# Reshaping a minibinder for ribosomal protein uL18

The starting design is a helical minibinder of 80 residues, modelled against uL18, a protein of the bacterial large ribosomal subunit.

Target: MVSKVDSNKARAKRHKRVRNKISGTASTPRLCVYRSLSNIYAQIIDDTKGVTLASASTLDKDIDGYGGNKDAAKKVGLAIAKAAQEKGIESVVFDRGGYLYHGRVKEVAEGAREGGLKF

Starting design: QREKIERLFERVWILFVKAFRRGLGDQEIDRRFLRIMRMFQEFERRAEEGEEEEFEEEDEKLIKEMEELIKYLERVLRQQ

The predicted pose of the binder on its target:
């Protein structure tokens, strides 16, 4: 088994750097995803003002069940898209938060697209 | 330490959303919240990459930031 981590760490560091460069505006705010062992969280941020425009997570009453699975993540995606549209937000820049684009992070993005957000 | 940070993050999120939905937020709350969210992302990335021990000071700073915002939000929500 390969114990050398230089190439793997370099790849991970590049993902961190990409995350640091993503910024949103009032017309195209940033959809950012955060995850924990038990939950997934999404918010839409206007980086020019430093304010949250919308939020959704598996902690919301409208999202039942365990928050650590893909079904819950998709519901968060649908919820954040609904909240965004109620505020007149149609397009966002997606910020996967430095996570790989798969699993729960992917499910949030797919749910947000199904809910009508463009990115 | 990971469980503590994630528990505090859940509480920060719950309180922030309550304040946000009640119209009780302000620029300082938003600024602190967004800083915590960014710090939490870094924490989770480091945990997945096995770099947890190299960033103990940053984890302690994240805990302190979350505890301070929690106290502030609890005061704001109790006054309504």
């Amino acid at each position: 088994m390969v114990s050398k981590v230089d190439s793997n760490k370099a790849r991970a560091k590049r993902h961190k750097r990409v995350r640091n460069k993503i910024s949103g505006t009032a017309s195209t705010p940033r959809l950012c995803v955060y995850r924990s062992l038990s939950n997934i969280y999404a918010q839409i941020i206007d980086d020019t003002k430093g304010v949250t425009l919308a939020s959704a997570s598996t902690l919301d009453k409208d999202i039942d069940g365990y928050g650590g699975n893909k079904d819950a993540a998709k519901k968060v995606g649908l919820a954040i898209a609904k909240a965004a549209q109620e505020k007149g937000i149609e397009s966002v820049v997606f910020d996967r938060g430095g996570y790989l684009y798969h699993g729960r992070v992917k499910e949030v993005a797919e749910g947000a697209r199904e809910g009508g957000l463009k990115f | 330490q990971r469980e503590k940070i994630e528990r505090l993050f859940e509480r920060v999120w719950i309180l922030f959303v309550k304040a946000f939905r009640r119209g009780l937020g302000d620029q300082e709350i938003d600024r602190r919240f967004l800083r915590i969210m960014r710090m939490f992302q870094e924490f989770e990335r480091r945990a997945e990459e096995g770099e947890e021990e190299e960033f103990e000071e940053e984890d302690e700073k994240l805990i302190k930031e979350m505890e301070e915002l929690i106290k502030y939000l609890e005061r704001v929500l109790r006054q309504q």

The binder's first helix lays Phe9 and Trp13 against the target's strands around Tyr41. Its second helix crosses target Tyr34 and reaches the loop around target Gly98. All structures and binding outcomes here are computed, not measured.

Each design makes the binder replacements in its heading on the best design so far, and only improvements carry forward.

## Isoleucine in place of Arg45, aspartate in place of Glu48

Problem: Would these replacements change predicted binding?

Solution: Yes, it strengthens, and both carry forward. On the second helix, Arg45 donates a hydrogen bond to the target backbone but sits near target Arg19. Isoleucine nestles against target His15, Gly98 and Tyr99, plausibly relieving charge repulsion. Asp48 preserves the salt bridge to target Arg35.

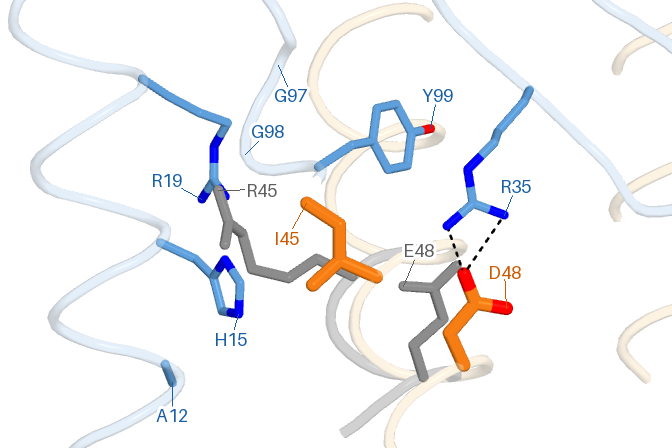
Isoleucine and aspartate (orange) in place of Arg45 and Glu48 (gray), with target His15, Arg19, Arg35 and Tyr99 (blue). Dashes in these pictures mark polar contacts in a single prediction; a bond that most other predictions lack is treated as absent in the text.

## Arginine in place of Glu10, aspartate in place of Met37

Problem: Going by predictions, would I regret ordering this design?

Solution: Probably; predicted binding gets far worse. Glu10 hydrogen-bonds to target Asn39, and Met37 rests on target Tyr34. The new design cannot be placed reliably, so its contacts offer no explanation.

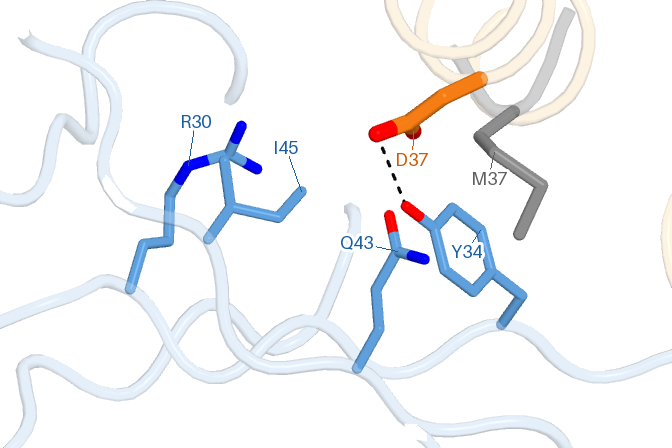
Aspartate in place of Met37, with target Tyr34 and Gln43.

## Asparagine in place of Phe16, histidine in place of Gln41

Problem: Would one expect this design to bind less well?

Solution: Yes, weaker binding is expected. Asn16 gives up phenylalanine's contact with target Thr52. His41 keeps glutamine's neighbours, but its hydrogen bond goes to the target backbone at Gly97 instead of Val33. Either change could be responsible.

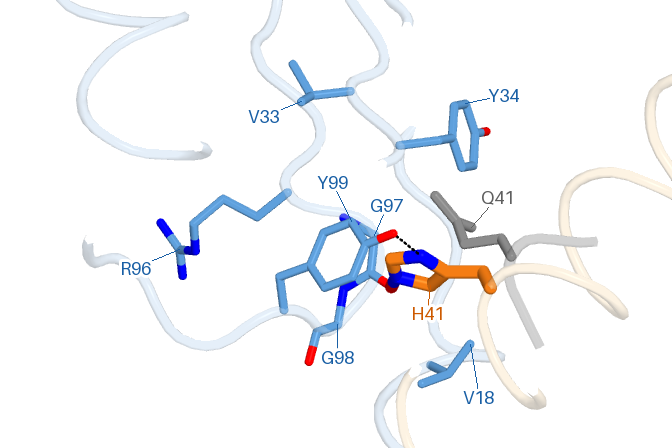
Histidine in place of Gln41, with target Val33, Tyr34 and Gly97.

## Glycine in place of Met37, aspartate in place of Glu44

Problem: Would this design bind any differently from the best design so far?

Solution: Yes, more strongly in the prediction, and both replacements stay. Glu44 touches target Ser36, whereas the shorter Asp44 meets target Tyr99 and forms a salt bridge with target Arg35. Gly37 only grazes target Tyr34, perhaps making room for binder Phe9 and Trp13, which now reach that ring.

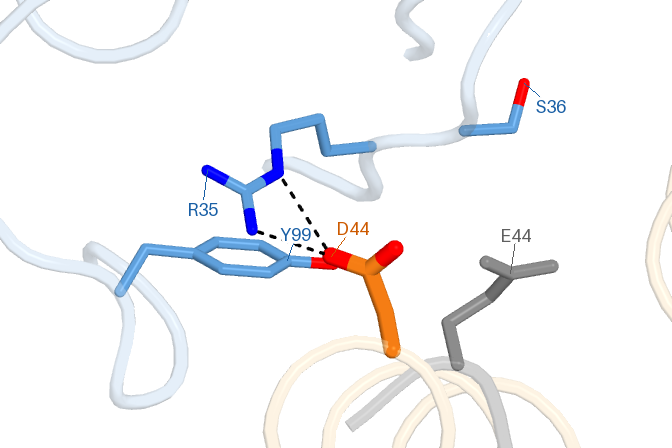
Aspartate in place of Glu44, with target Arg35, Ser36 and Tyr99.

## Tyrosine in place of Phe33, valine in place of Gln41

Problem: Are these replacements something I'd regret ordering?

Solution: Probably; modelled binding is much weaker. Tyr33 retains phenylalanine's contact with target Gln43 but loses target Tyr34. Val41 fits among glutamine's neighbours, yet its nonpolar side chain cannot supply the hydrogen bond to target Val33.

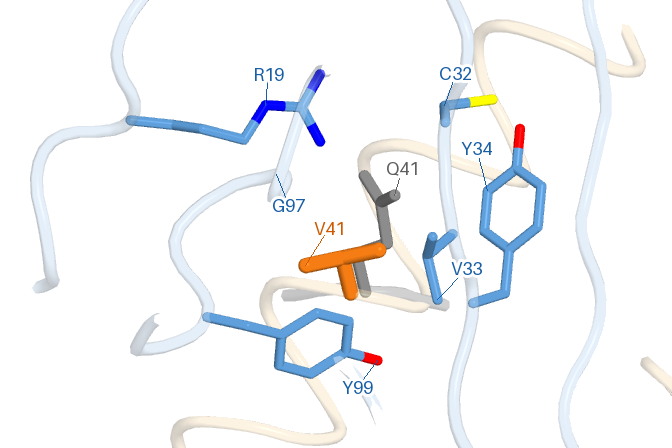
Valine in place of Gln41, with target Val33, Tyr34 and Tyr99.

## Arginine in place of Gln27, valine in place of Asp30

Problem: Would weaker binding be expected from this pair?

Solution: No, better binding is predicted, and both are kept. Early in the second helix, Arg27 maintains glutamine's hydrogen bond to the backbone of target Lys49. Val30 gives up a hydrogen bond to target Thr52 but covers target Gly50 as well as Val51, a patch that may suit a nonpolar partner.

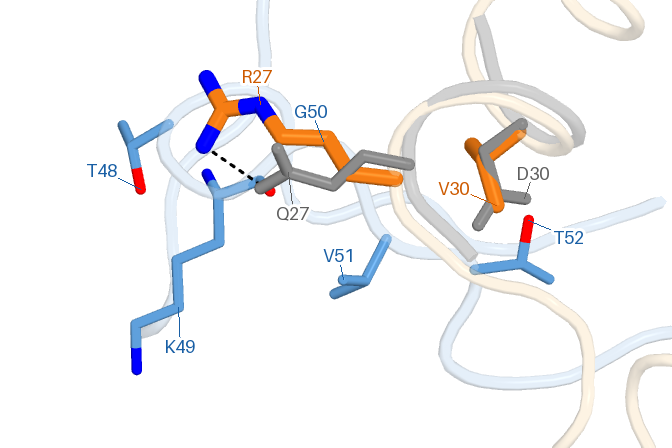
Arginine and valine in place of Gln27 and Asp30, with target Lys49, Gly50 and Val51.

## Leucine in place of Gly37, methionine in place of Phe55

Problem: Would these replacements alter computed binding?

Solution: Yes, it weakens greatly. Leu37 leans on target Tyr34 while binder Phe9 and Trp13 lose that ring, suggesting crowding. Trp13 also loses its hydrogen bond to target Ser57. On the third helix, Phe55 brushes target Asn8 and Ala12, whereas methionine finds no lasting contact.

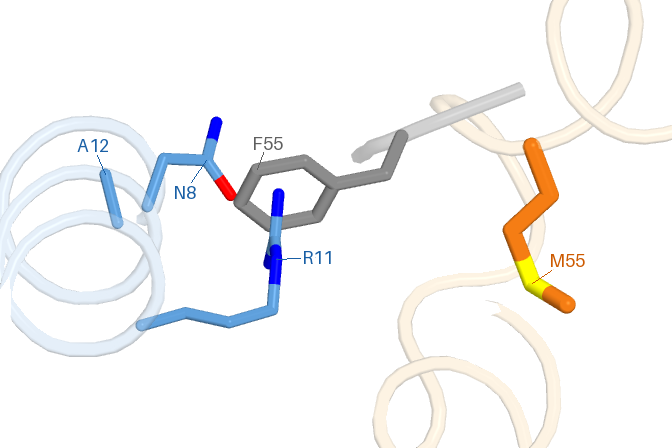
Methionine in place of Phe55, with target Asn8, Arg11 and Ala12.

## Leucine in place of Trp13, tyrosine in place of Glu51

Problem: Would I regret ordering this pair, binding-wise?

Solution: Probably; predicted binding falls sharply. Trp13 spans the target's strands and hydrogen-bonds to target Ser57, while leucine reaches only target Tyr41. Tyr51 forfeits glutamate's salt bridge to target Arg11 without finding a steady partner, and the binder shifts position.

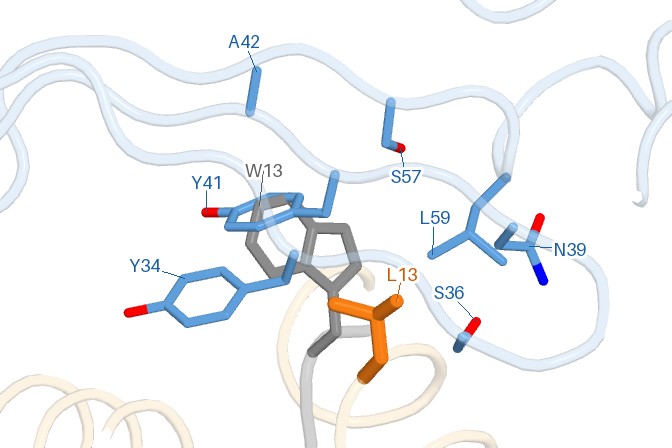
Leucine in place of Trp13, with target Tyr34, Tyr41 and Ser57.

## Tryptophan in place of Arg2, histidine in place of Val17

Problem: Is this design expected to bind less well than the best design so far?

Solution: Yes, far weaker binding is expected. Trp2 touches target Leu37 as arginine does, and His17 presses on target Ser55, which valine only skims. Binder Phe20 and Glu42 lose contact with target Ala54 and Arg19, respectively, but these modest changes hardly explain so large a drop.

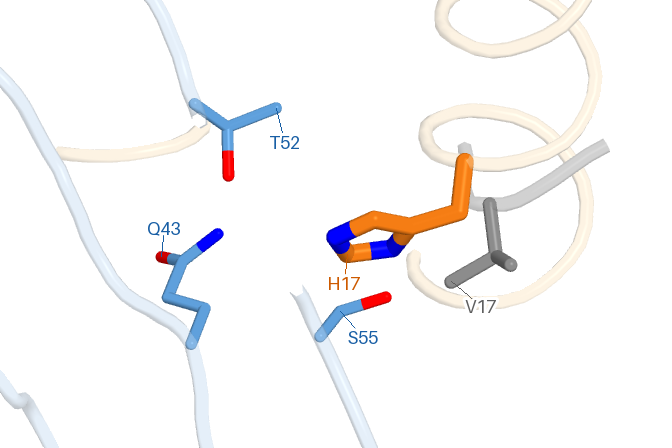
Histidine in place of Val17, with target Gln43, Thr52 and Ser55.

## Aspartate in place of Val30, arginine in place of Ile45

Problem: Would this pair make a difference to modelled binding?

Solution: Yes, it weakens. With these starting residues restored, position 30 loses target Gly50 and position 45 loses target Tyr99. This fits a preference for nonpolar side chains, though the two effects cannot be separated.

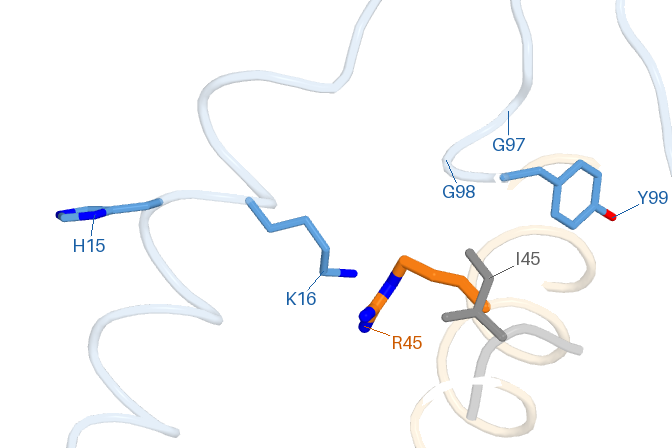
Arginine in place of binder Ile45, with target His15, Gly98 and Tyr99.

## Alanine in place of Phe33, valine in place of Ile45

Problem: Is this a design I'd regret ordering?

Solution: Probably; computed binding gets worse. Alanine lacks the ring that reaches target Tyr34 and Gln43. Val45 keeps target Tyr99 and exchanges target Gly98 for His15. The smaller side chains may leave the interface less well filled.

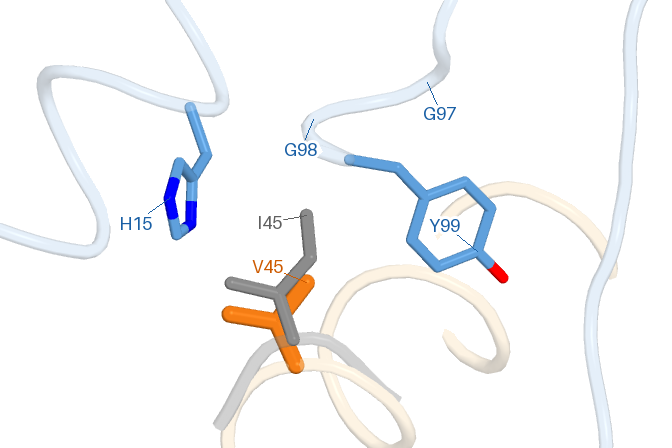
Valine in place of binder Ile45, with target His15, Gly98 and Tyr99.

## Phenylalanine in place of Trp13, leucine in place of Ile45

Problem: Would a weaker hold on the target be expected?

Solution: Yes, much weaker binding is predicted. Leu45 keeps isoleucine's partners. Phe13 gains target Gln43 but loses target Tyr34, Ala42 and Ser55, and has no ring NH to donate to target Ser57. That points toward position 13, without proving it.

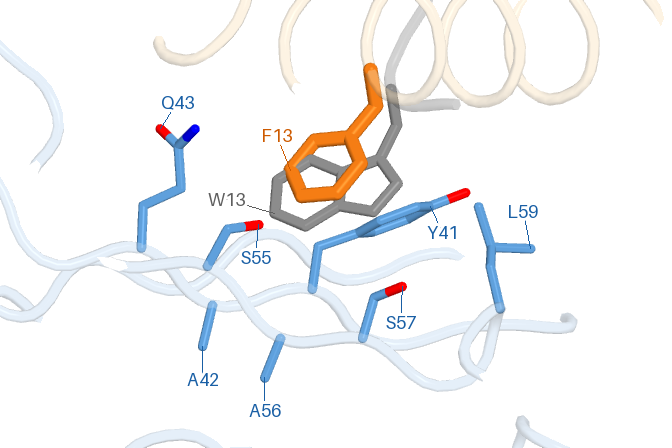
Phenylalanine in place of Trp13, with target Tyr41, Gln43 and Ser57.

## Leucine in place of Phe20, isoleucine in place of Glu51

Problem: Would these replacements leave predicted binding any different?

Solution: Yes, it is stronger, and both carry forward. Ile51 surrenders the salt bridge to target Arg11 but lies along the target helix at Asn8, Arg11, Ala12 and His15. Binder Glu49, Glu54 and Phe55 also gain contacts on that helix. This may outweigh Leu20 keeping target Thr52 while losing target Leu53 and Ala54.

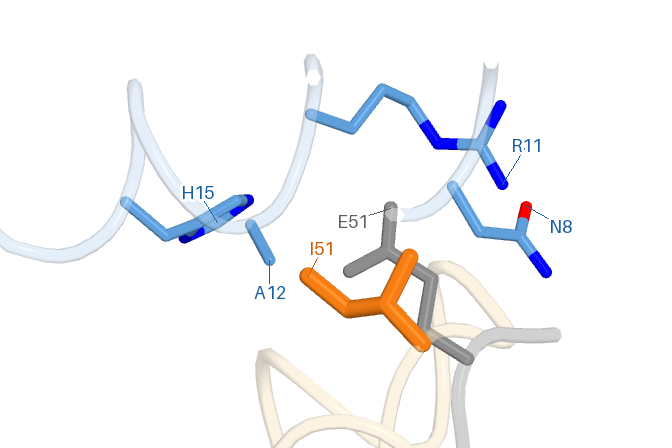
Isoleucine in place of Glu51, with target Asn8, Arg11, Ala12 and His15.

## Aspartate in place of Glu6, tyrosine in place of Leu34

Problem: Would I regret ordering these replacements?

Solution: Probably; predicted binding declines. The shorter Asp6 still hydrogen-bonds to the backbone of target Leu37 but no longer rests against that residue. Binder Tyr34 keeps leucine's contact with target Ile45 and adds hydrogen bonds to target Val51 and Thr52, yet seems to displace binder Val30 from target Gly50 and Val51.

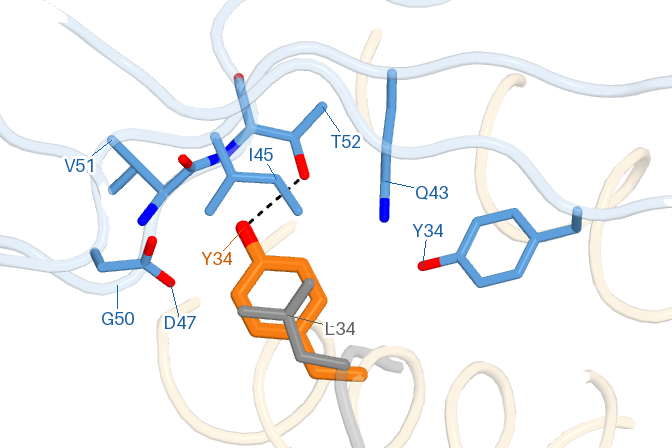
Tyrosine in place of Leu34, with target Ile45, Gly50, Val51 and Thr52.

## Methionine in place of Trp13, valine in place of Ile45

Problem: Would one expect poorer binding from this design?

Solution: Yes, far poorer binding is expected. Met13 still touches target Tyr34 and Tyr41 and adds target Gln43, but loses target Ser55 and Ser57, including the hydrogen bond. Val45 holds target Tyr99 while letting go of target His15 and Gly98.

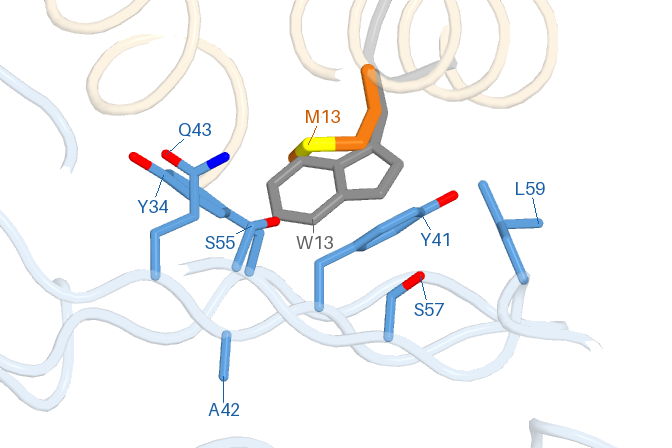
Methionine in place of Trp13, with target Tyr34, Tyr41 and Ser57.

## Phenylalanine in place of Gln41, leucine in place of Ile51

Problem: Would this pair change computed binding?

Solution: Yes, it becomes much weaker. Phe41 stays against the target's loop but loses target Tyr34 and cannot make glutamine's hydrogen bonds to target Arg19 and Val33. Leu51, branched differently from isoleucine, misses target His15.

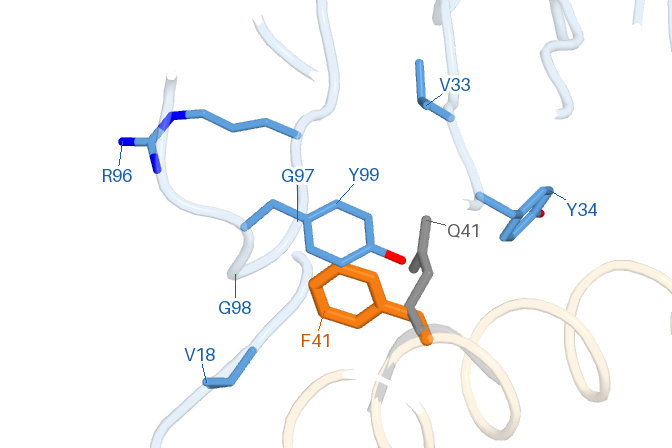
Phenylalanine in place of Gln41, with target Val33, Tyr34 and Tyr99.

## Phenylalanine in place of Trp13, asparagine in place of Val30

Problem: Is this pair something I'd regret ordering?

Solution: Probably; modelled binding worsens. Phe13 again loses target Tyr34, Ser55 and the Ser57 hydrogen bond. Asn30 keeps valine's contacts and adds a hydrogen bond to the backbone of target Thr52, apparently too little to compensate.

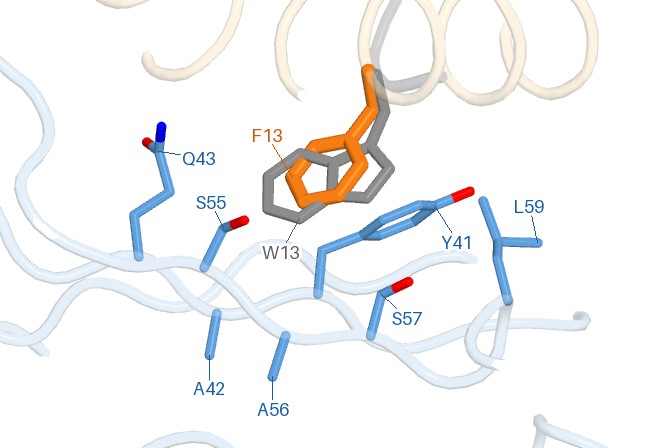
Phenylalanine in place of Trp13, with target Tyr41, Ser55 and Ser57.

## Tyrosine in place of Asp44, methionine in place of Ile45

Problem: Would this design be expected to bind less well than the best design so far?

Solution: Yes, weaker binding is predicted. Met45 adds target Arg19 to isoleucine's contacts, but Tyr44 leaves target Arg35 and Tyr99 for target Ser36. The lost salt bridge is a plausible cause.

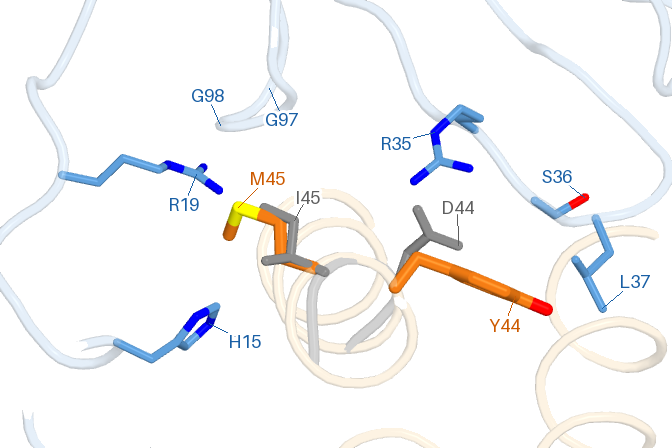
Tyrosine and methionine in place of binder Asp44 and Ile45, with target Arg19, Arg35 and Ser36.

## What uL18 wants from a binder

The best design overall is the one that introduces Leu20 and Ile51, inheriting Arg27, Val30, Gly37, Asp44, Ile45 and Asp48. It is predicted to bind far better than the start, with a confidently modelled interface.

Final design: QREKIERLFERVWILFVKALRRGLGDREIVRRFLRIGRMFQEFDIRADEGIEEEFEEEDEKLIKEMEELIKYLERVLRQQ

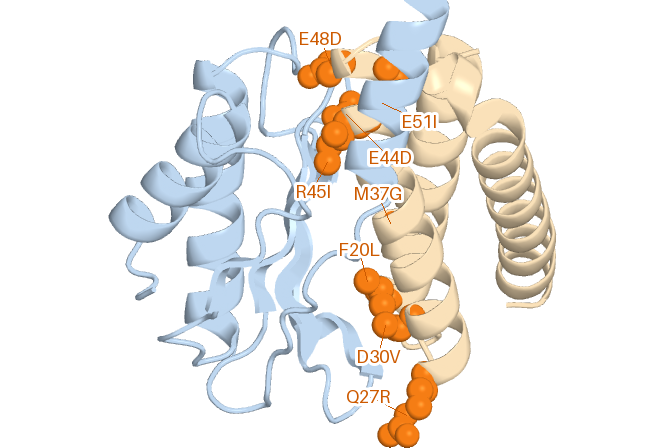
The final complex, with the target pale blue, the binder pale orange and side chains that differ from the start as orange spheres.

Because replacements come in pairs, preferences at single positions are inferences. At the centre, the predictions favor Trp13, whose broad ring covers the target's strands and donates a hydrogen bond to target Ser57. They also favor Phe33 against target Tyr34, a tiny residue at binder position 37, and Gln41 for its hydrogen bond to the target backbone.

Around that centre, they favor short acidic side chains at binder positions 44 and 48, facing target Arg35. Branched nonpolar residues suit the edges: valine at 30 against target Val51, isoleucine at 45 against target Tyr99, and isoleucine at 51 along the target helix.

The predictions argue against shrinking binder Trp13 or Phe33, making position 41 nonpolar, crowding position 37, or putting a positive charge at 45. An added hydrogen bond is no guarantee of better predicted binding when existing contacts are lost alongside it.